Fitting a minibinder to a helical surface of GTP pyrophosphokinase

A surface that mixes nonpolar side chains with lysines poses a double problem: a binder must cover the nonpolar groups while leaving the charges access to water or to a partner. Such a site, formed by helices and an adjoining loop, was the target on a GTP pyrophosphokinase from the Terrabacteria group. The structures and binding effects described here may be reasonable, but all were computed and none was measured.

The target sequence was: MIYTTLTKEALKIAYEAHKEQLDKSGLPYIFHPFYLASKMKGEYSICVALLHGVVEDSNYTINDLIGAGFLLEVIEAIRMLIYSKDSLYFDYIKEIKNNMLAAIVKIEDLKHNSDLTRLNQITIRG

The starting minibinder, with 80 residues and three helices, was: NELTEEEREERRQALISILKSYIGYAVLVYGLDEDDDDGEEGEEKRAKIRRKLLKVIKQGKELLKDIDESEFLEMLRQVQ

Modelled complex:
Amino acid sequence: MIYTTLTKEALKIAYEAHKEQLDKSGLPYIFHPFYLASKMKGEYSICVALLHGVVEDSNYTINDLIGAGFLLEVIEAIRMLIYSKDSLYFDYIKEIKNNMLAAIVKIEDLKHNSDLTRLNQITIRG
Amino acid sequence: NELTEEEREERRQALISILKSYIGYAVLVYGLDEDDDDGEEGEEKRAKIRRKLLKVIKQGKELLKDIDESEFLEMLRQVQ
Repeated sequence: MIYTTLTKEALKIAYEAHKEQLDKSGLPYIFHPFYLASKMKGEYSICVALLHGVVEDSNYTINDLIGAGFLLEVIEAIRMLIYSKDSLYFDYIKEIKNNMLAAIVKIEDLKHNSDLTRLNQITIRG
Repeated sequence: NELTEEEREERRQALISILKSYIGYAVLVYGLDEDDDDGEEGEEKRAKIRRKLLKVIKQGKELLKDIDESEFLEMLRQVQ
């Protein structure tokens, strides 16, 4: 992962936002954005990967991220990645194709979430 | 030994989520939602997607003992 002033700030925010959150398997949620960031090759995509769930899943707002100094390109990609339950899923996915940063991050997110071994873990629990 | 209704619903939603994730990936990576003028390449894309979807369904039926065939068909409709 490339360490810059912005990627360090994004990492701190993601940690604070998610540090007490668990995924459905009971594992620390923070591993998810860190895993996605590890697949990114640029400063902006690392920031988007780290922050993509911060607004959706915590008390952080888009304005908080603007105030922290993130560039508008990063902010727009994060905004596009927020899924509204009131919208059709495939319309949301189609819109993501229009933003390269959002698309790069979402592709890795979907690849990770489509892993069949996650289904085995759910069965073990119940 | 029997799953509660809450546990059964949780397993069903997890399978739907995995199916949605794979189809979303197919849209972004393979252009599933777009026409392809190269007909054979388009058919190979659809065949690859179909094969992977069938694997997820088959493994889901093996791992989620309580899900019958009609329930699987309804979940497939929800993924569309």

Helix 1 of the binder made most of the initial contacts, spanning the target from Y89 and F90 through I107 and L110 to L119 and T123. Each round applied mutations to the running best, at first the starting design.

Round 1 combined V27P in helix 1 with V79A in helix 3. The valines had rested on target I93 and grazed target F90, respectively. Predicted binding was weaker, and the variant could not be placed reliably on the target. Proline lacks the amide hydrogen that a helix needs and may have distorted helix 1, though the smaller residue at 79 could also have mattered.

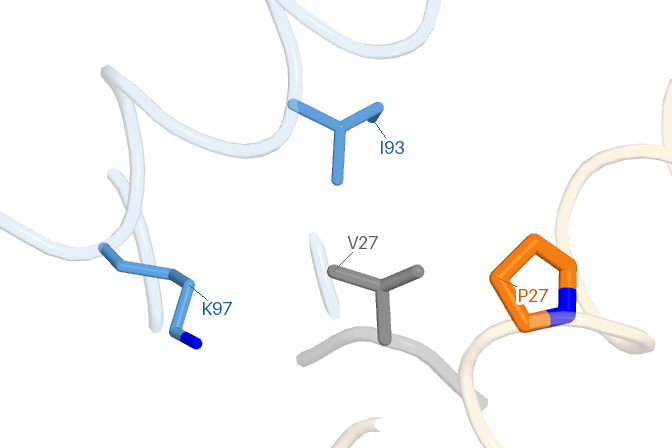
Binder mutation V27P is overlaid on the earlier pose near target I93 and K97, with the old side chain gray, the new one orange and target residues blue. These views use one predicted model apiece and draw its polar contacts as dashes; the description keeps to bonds found in a majority of the models.

Round 2 introduced I18R and R77Y. Binder I18, in helix 1, had lain against target S114 and L119, while R77 in helix 3 had no lasting contact. The pair was predicted to boost binding and became the running best. The new arginine lay along target R118 and L119, binder Y22 gained target L116, and binder L63 lost L119. Since two positive charges were now close together, the contacts did not readily explain the gain.

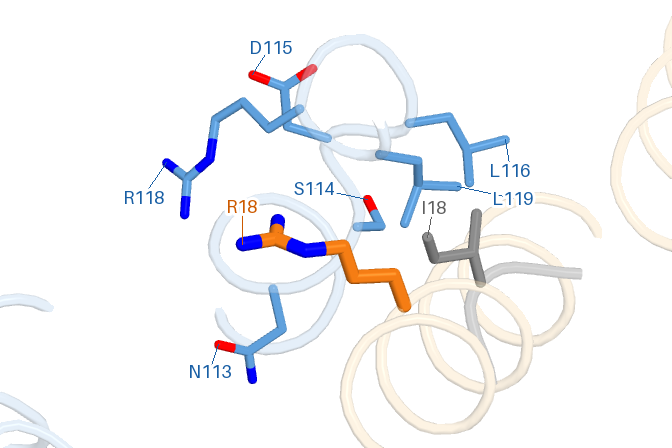
Binder mutation I18R is shown with target S114, L116, R118 and L119.

In round 3, K20R altered a helix 1 lysine that leaned on target Y89, while L53K and G60S changed helix 2 positions outside the interface. Predicted affinity was far lower, with no dependable model of the complex. A charge in place of leucine, or a side chain in place of glycine, might have disturbed the binder's own fold.

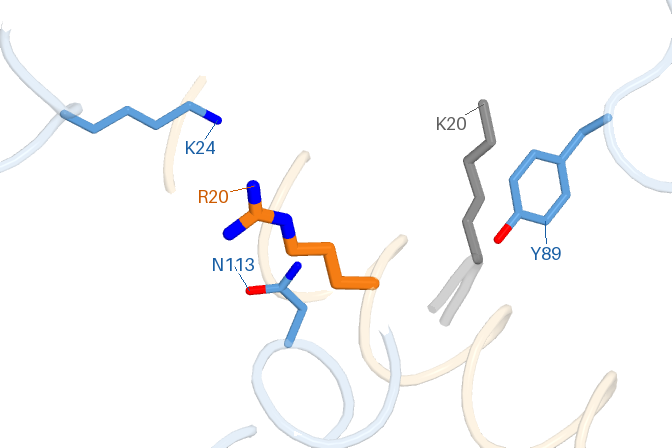
Binder mutation K20R is overlaid on the earlier pose beside target K24, Y89 and N113.

Round 4 brought V29E, D33E and Q59L. Binder V29 had touched target I107, the loop residue D33 had met target K94 and formed a salt bridge with K97, and Q59 had no persistent partner. The set was computed to be unfavorable, and its binding geometry was uncertain. One plausible cost was stripping water from a carboxylate placed against I107.

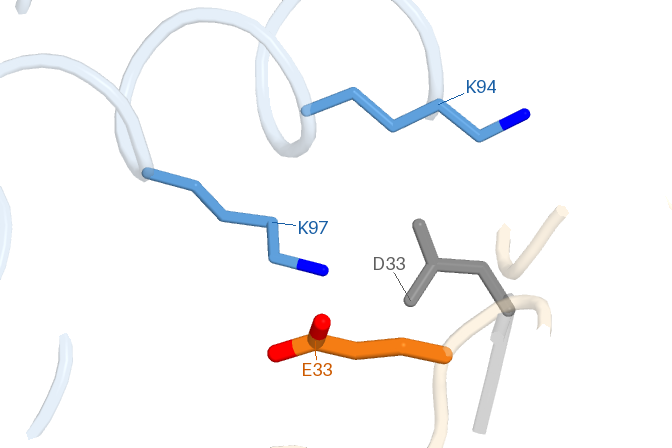
Binder mutation D33E is superimposed on the earlier pose with target K94 and K97.

Round 5 paired R18I, removing the arginine beside target R118 and L119, with E74A at a noncontacting position of helix 3. Predicted binding was essentially unchanged, so the running best kept R18. The isoleucine returned to target S114 and L119, and the even result suggested that arginine had not been essential to the gain in round 2.

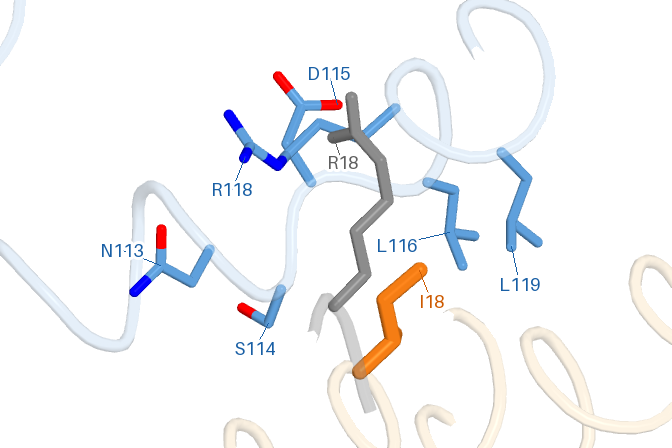
Binder mutation R18I appears among target S114, L116, R118 and L119.

Round 6 tested K20M and L63V, where the binder had touched target Y89 from helix 1 and target I124 from helix 2. These mutations were predicted to diminish binding, and no trustworthy arrangement emerged. Lysine can interact favorably with an aromatic ring, so losing its charge may have hurt, as may shortening the leucine.

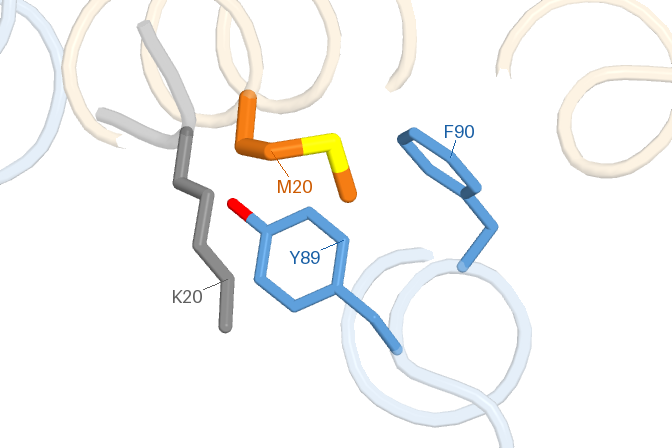
Binder mutation K20M is shown beside target Y89 and F90.

Round 7 made Y22K in helix 1 and K52Q in helix 2. Both original residues had contacted target L116, and the tyrosine also met S114. Predicted affinity was lower. The new contacts could not be established, but changing both neighbors of L116 may have left that leucine poorly covered.

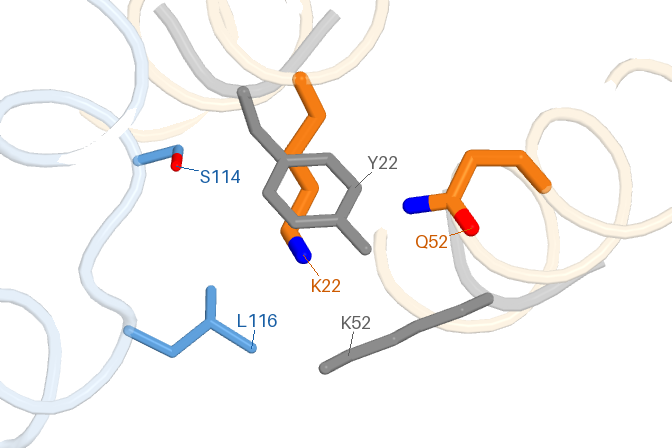
Binder mutations Y22K and K52Q are drawn with target S114 and L116.

In round 8, Y25P replaced a helix 1 ring lying across target I107, L110 and K111, while E43K and Y77R changed positions without stable contacts. Predicted binding was much weaker, and the binder had no well-defined placement. The likeliest cause was the proline, which would both remove a broad contact surface and strain the main binding helix.

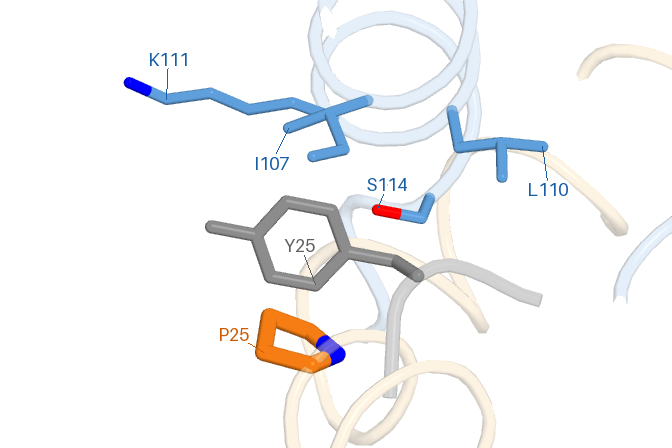
Binder mutation Y25P is overlaid on the earlier pose against target I107, L110, K111 and S114.

Round 9 combined L15N, L28F and M75E. Binder L15 had touched target I122, L28 had nestled among target I93, I96, K97, K106 and I107, and M75 had reached target F90 from helix 3. The combination was computed to be strongly unfavorable and gave no credible complex. Polar groups at nonpolar contacts and a rigid ring in a pocket fitted by leucine were all possible causes.

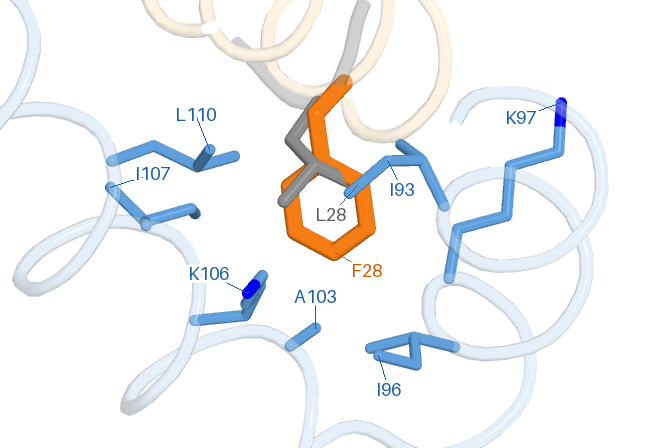
Binder mutation L28F is shown among target I93, I96, K97, K106 and I107.

Round 10 joined V27Q, at the valine against target I93, to L53M, away from the interface. Affinity was predicted to be lower, with the bound arrangement unresolved. Both variants that replaced V27 had lost ground, consistent with a preference for valine's compact nonpolar surface, though neither replacement was tested alone.

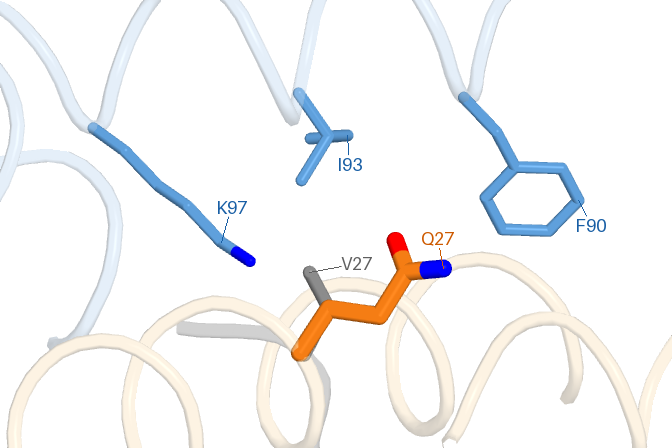
Binder mutation V27Q appears with target F90, I93 and K97.

Round 11 placed R11K, Y22R and G24A in helix 1. Binder R11 had brushed target I122, Y22 had covered target S114 and L116, and G24 had only skimmed target F90, I93 and L110. Together the mutations were predicted to diminish binding. Without a reliable structure, the loss could not be traced to any one of them.

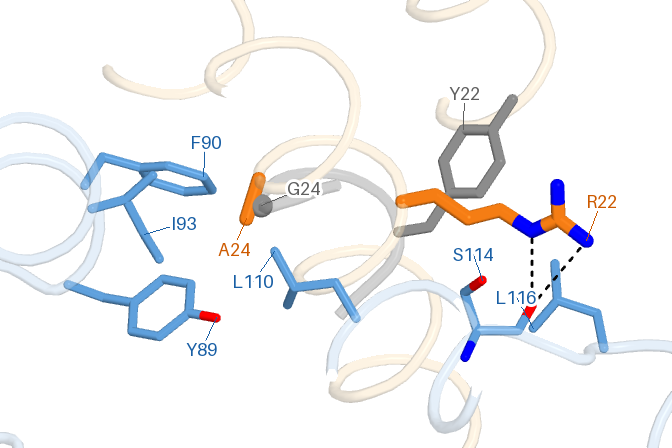
Binder mutations G24A and Y22R are shown with target Y89, F90, I93, L110, S114 and L116.

Round 12 combined G24A with R18I and E71P. The glycine had scarcely reached the target, the arginine had lain by target R118 and L119, and E71 in helix 3 had no regular contact. Predicted binding was stronger, and all three mutations were carried forward. Binder A24 fitted against target Y89, I93 and L110, and I18 against target L116, R118 and L119, although binder L28 lost target K97 and binder L63 lost target I124. Alanine probably filled a small gap and steadied the helix, while isoleucine removed a repulsion between like charges. Their shares could not be separated.

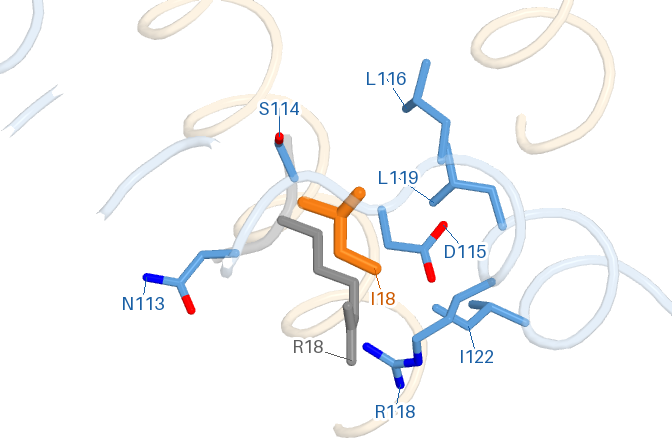
Binder mutation R18I is drawn with target S114, L116, R118, L119 and I122.

Round 13 tried Y22R, at the tyrosine over target S114 and L116, together with I67Y in a loop clear of the target. Predicted affinity was higher, making this the running best. Binder R22 donated a hydrogen bond to the backbone of target S114, binder R11 gained target L119, and binder I18 lost target R118. The hydrogen bond may have helped, and the result suggested that Y22R alone did not account for the loss in round 11.

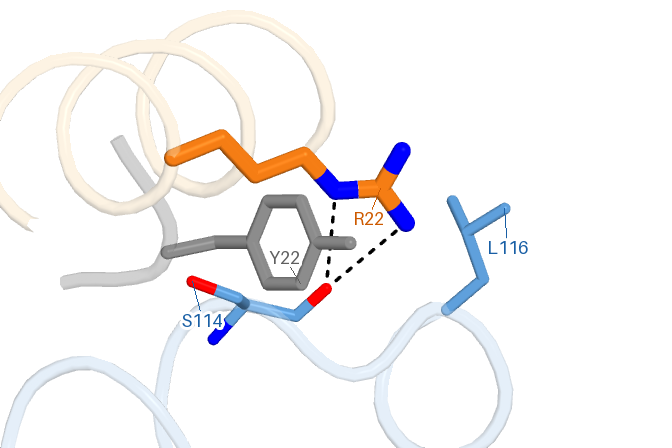
Binder mutation Y22R is shown beside target S114 and L116.

Round 14 made R11K and R22Q. The first arginine had rested on target L119 and T123, and the second had bonded to the backbone of target S114. The pair was computed to be unfavorable. Both replacements made only glancing contacts and the hydrogen bond disappeared, although binder Q78 picked up target L88. Arginine's reach and guanidinium group appeared useful at one or both positions.

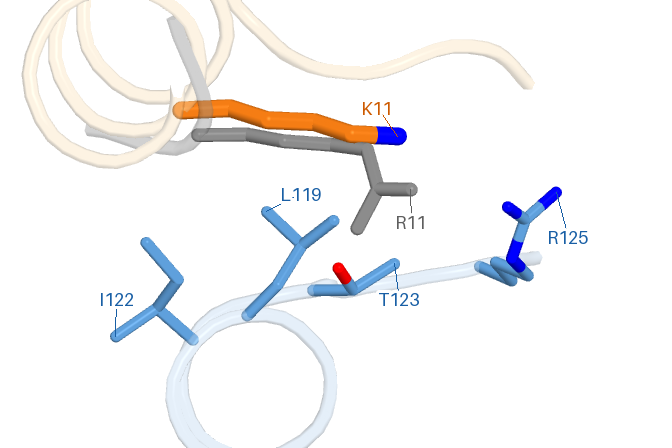
Binder mutation R11K appears with target L119, I122, T123 and R125.

Round 15 introduced N1S at the amino terminus, A26V in helix 1 and K48I in helix 2, none of which had held a target contact. The mutations were predicted to boost binding and were retained. Binder S1 merely grazed target G126, the other two stayed out of contact, and binder R11 and R22 lost their packing against target L119 and S114, respectively. The interface did not explain the gain, which might have come from better packing within the binder.

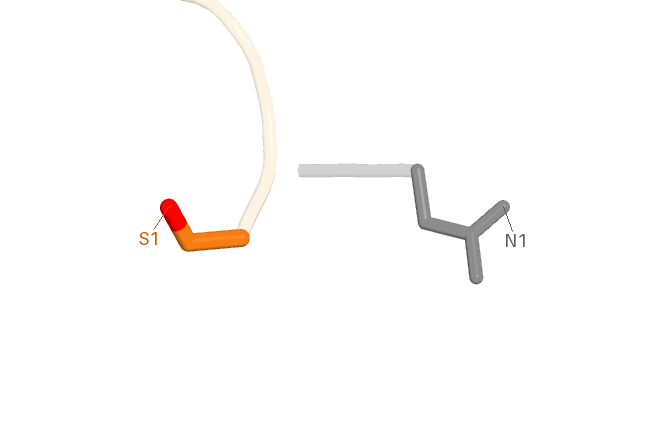
Binder mutation N1S is shown with the old binder laid onto the new pose and no target residue near enough to draw.

Round 16 changed helix 1 through I23H, Y25F and V29E. Binder I23 had touched target F90, Y25 had spanned target I107, L110 and K111, and V29 had met I107. Binding was predicted to be far weaker. Histidine and phenylalanine kept the former partners, but glutamate hardly reached I107. Elsewhere binder V27 lost target K94, while binder L28, L32 and L76 gained target I93, M100 and F90, respectively. As in round 4, a charge beside I107 was a reasonable suspect, though the more polar histidine or the missing tyrosine hydroxyl could have contributed.

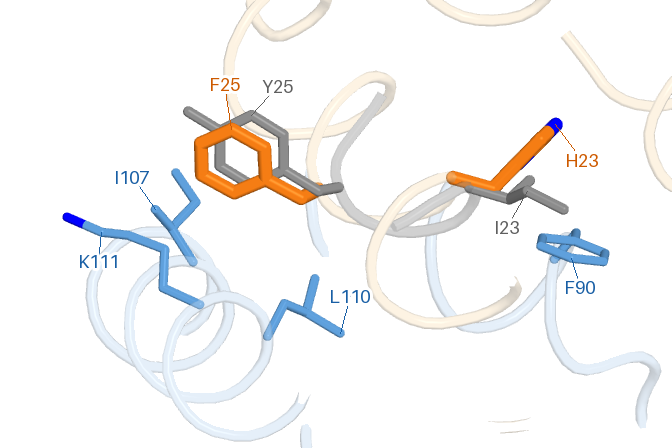
Binder mutations Y25F and I23H are drawn with target F90, I107, L110 and K111.

Round 17 made D33N and E34P in the loop after helix 1, where D33 lightly touched target K97 and E34 had no settled partner. Predicted affinity stayed about level, and the running best stood. Binder N33 still brushed K97, and P34 just reached target N98. The loop's acidic groups, which formed salt bridges in the starting design, apparently contributed little by this stage.

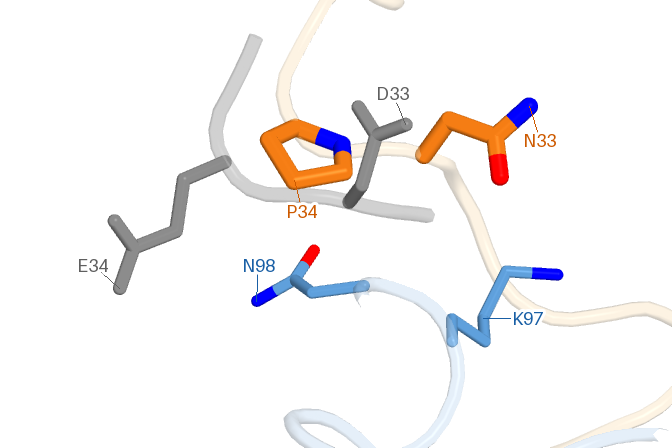
Binder mutations D33N and E34P are shown near target K97 and N98.

Round 18 paired D33N, again at the light contact with target K97, with Q13K at a helix 1 position off the interface. The pair was computed to be roughly neutral and was not kept. Binder K13 found no partner and N33 remained marginal, supporting the inference that the charge at 33 was dispensable.

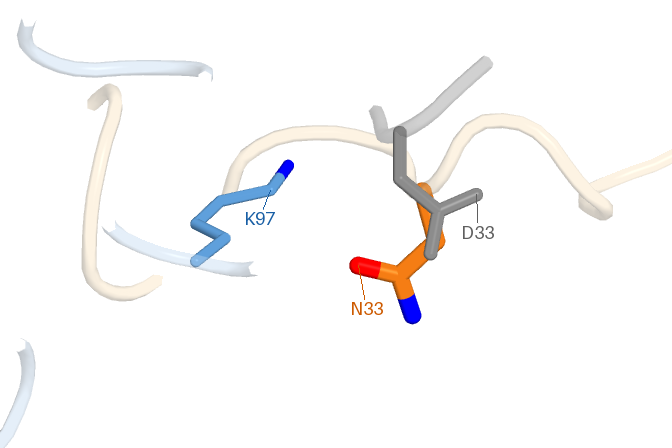
Binder mutation D33N appears beside target K97.

The best design overall came from round 15, and its predicted binding was far stronger than that of the start. It carried N1S, Y22R, G24A, A26V, K48I, I67Y, E71P and R77Y, with isoleucine restored at position 18, and its interface was modelled with confidence.

Its sequence was: SELTEEEREERRQALISILKSRIAYVVLVYGLDEDDDDGEEGEEKRAIIRRKLLKVIKQGKELLKDYDESPFLEMLYQVQ

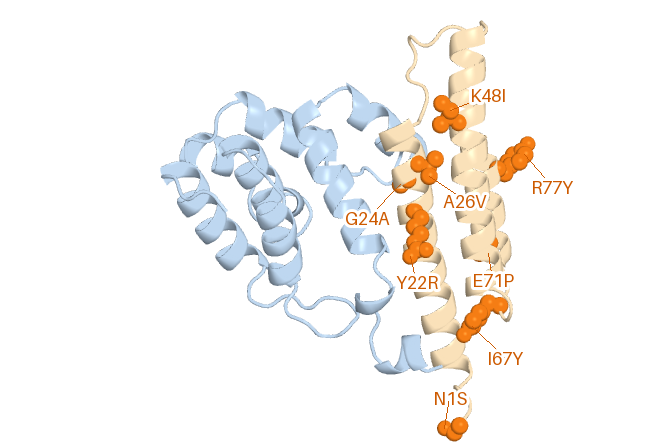
The whole final complex is shown with the target pale blue, the binder pale orange and side chains that differ from the start as orange spheres.

For this target, the predictions favored an unbroken helix with a closely fitted nonpolar face. At its center, a small binder A24 met target Y89, I93 and L110, aromatic Y25 covered target I107, L110 and K111, and aliphatic L28 sat among target I96, K97, K106 and I107. Nonpolar binder I23, V27 and V29 flanked them on target F90, I93 and I107, respectively, while binder K20 lay on target Y89. Binder A14, L15, I18 and L63 covered the target patch of L116 and L119, and binder M75 and V79 added to the cover on F90. Arginine suited binder positions 11 and 22, from which it bonded to the target backbone at T123 and S114.

The predictions disfavored variants with proline within the binding face of helix 1, polar or charged groups at its nonpolar contacts, a bulkier residue at 28, or shorter replacements for the two arginines, and they were largely indifferent to acidic residues at 33 and 34. Because mutations always came in groups, each of these preferences remained an inference.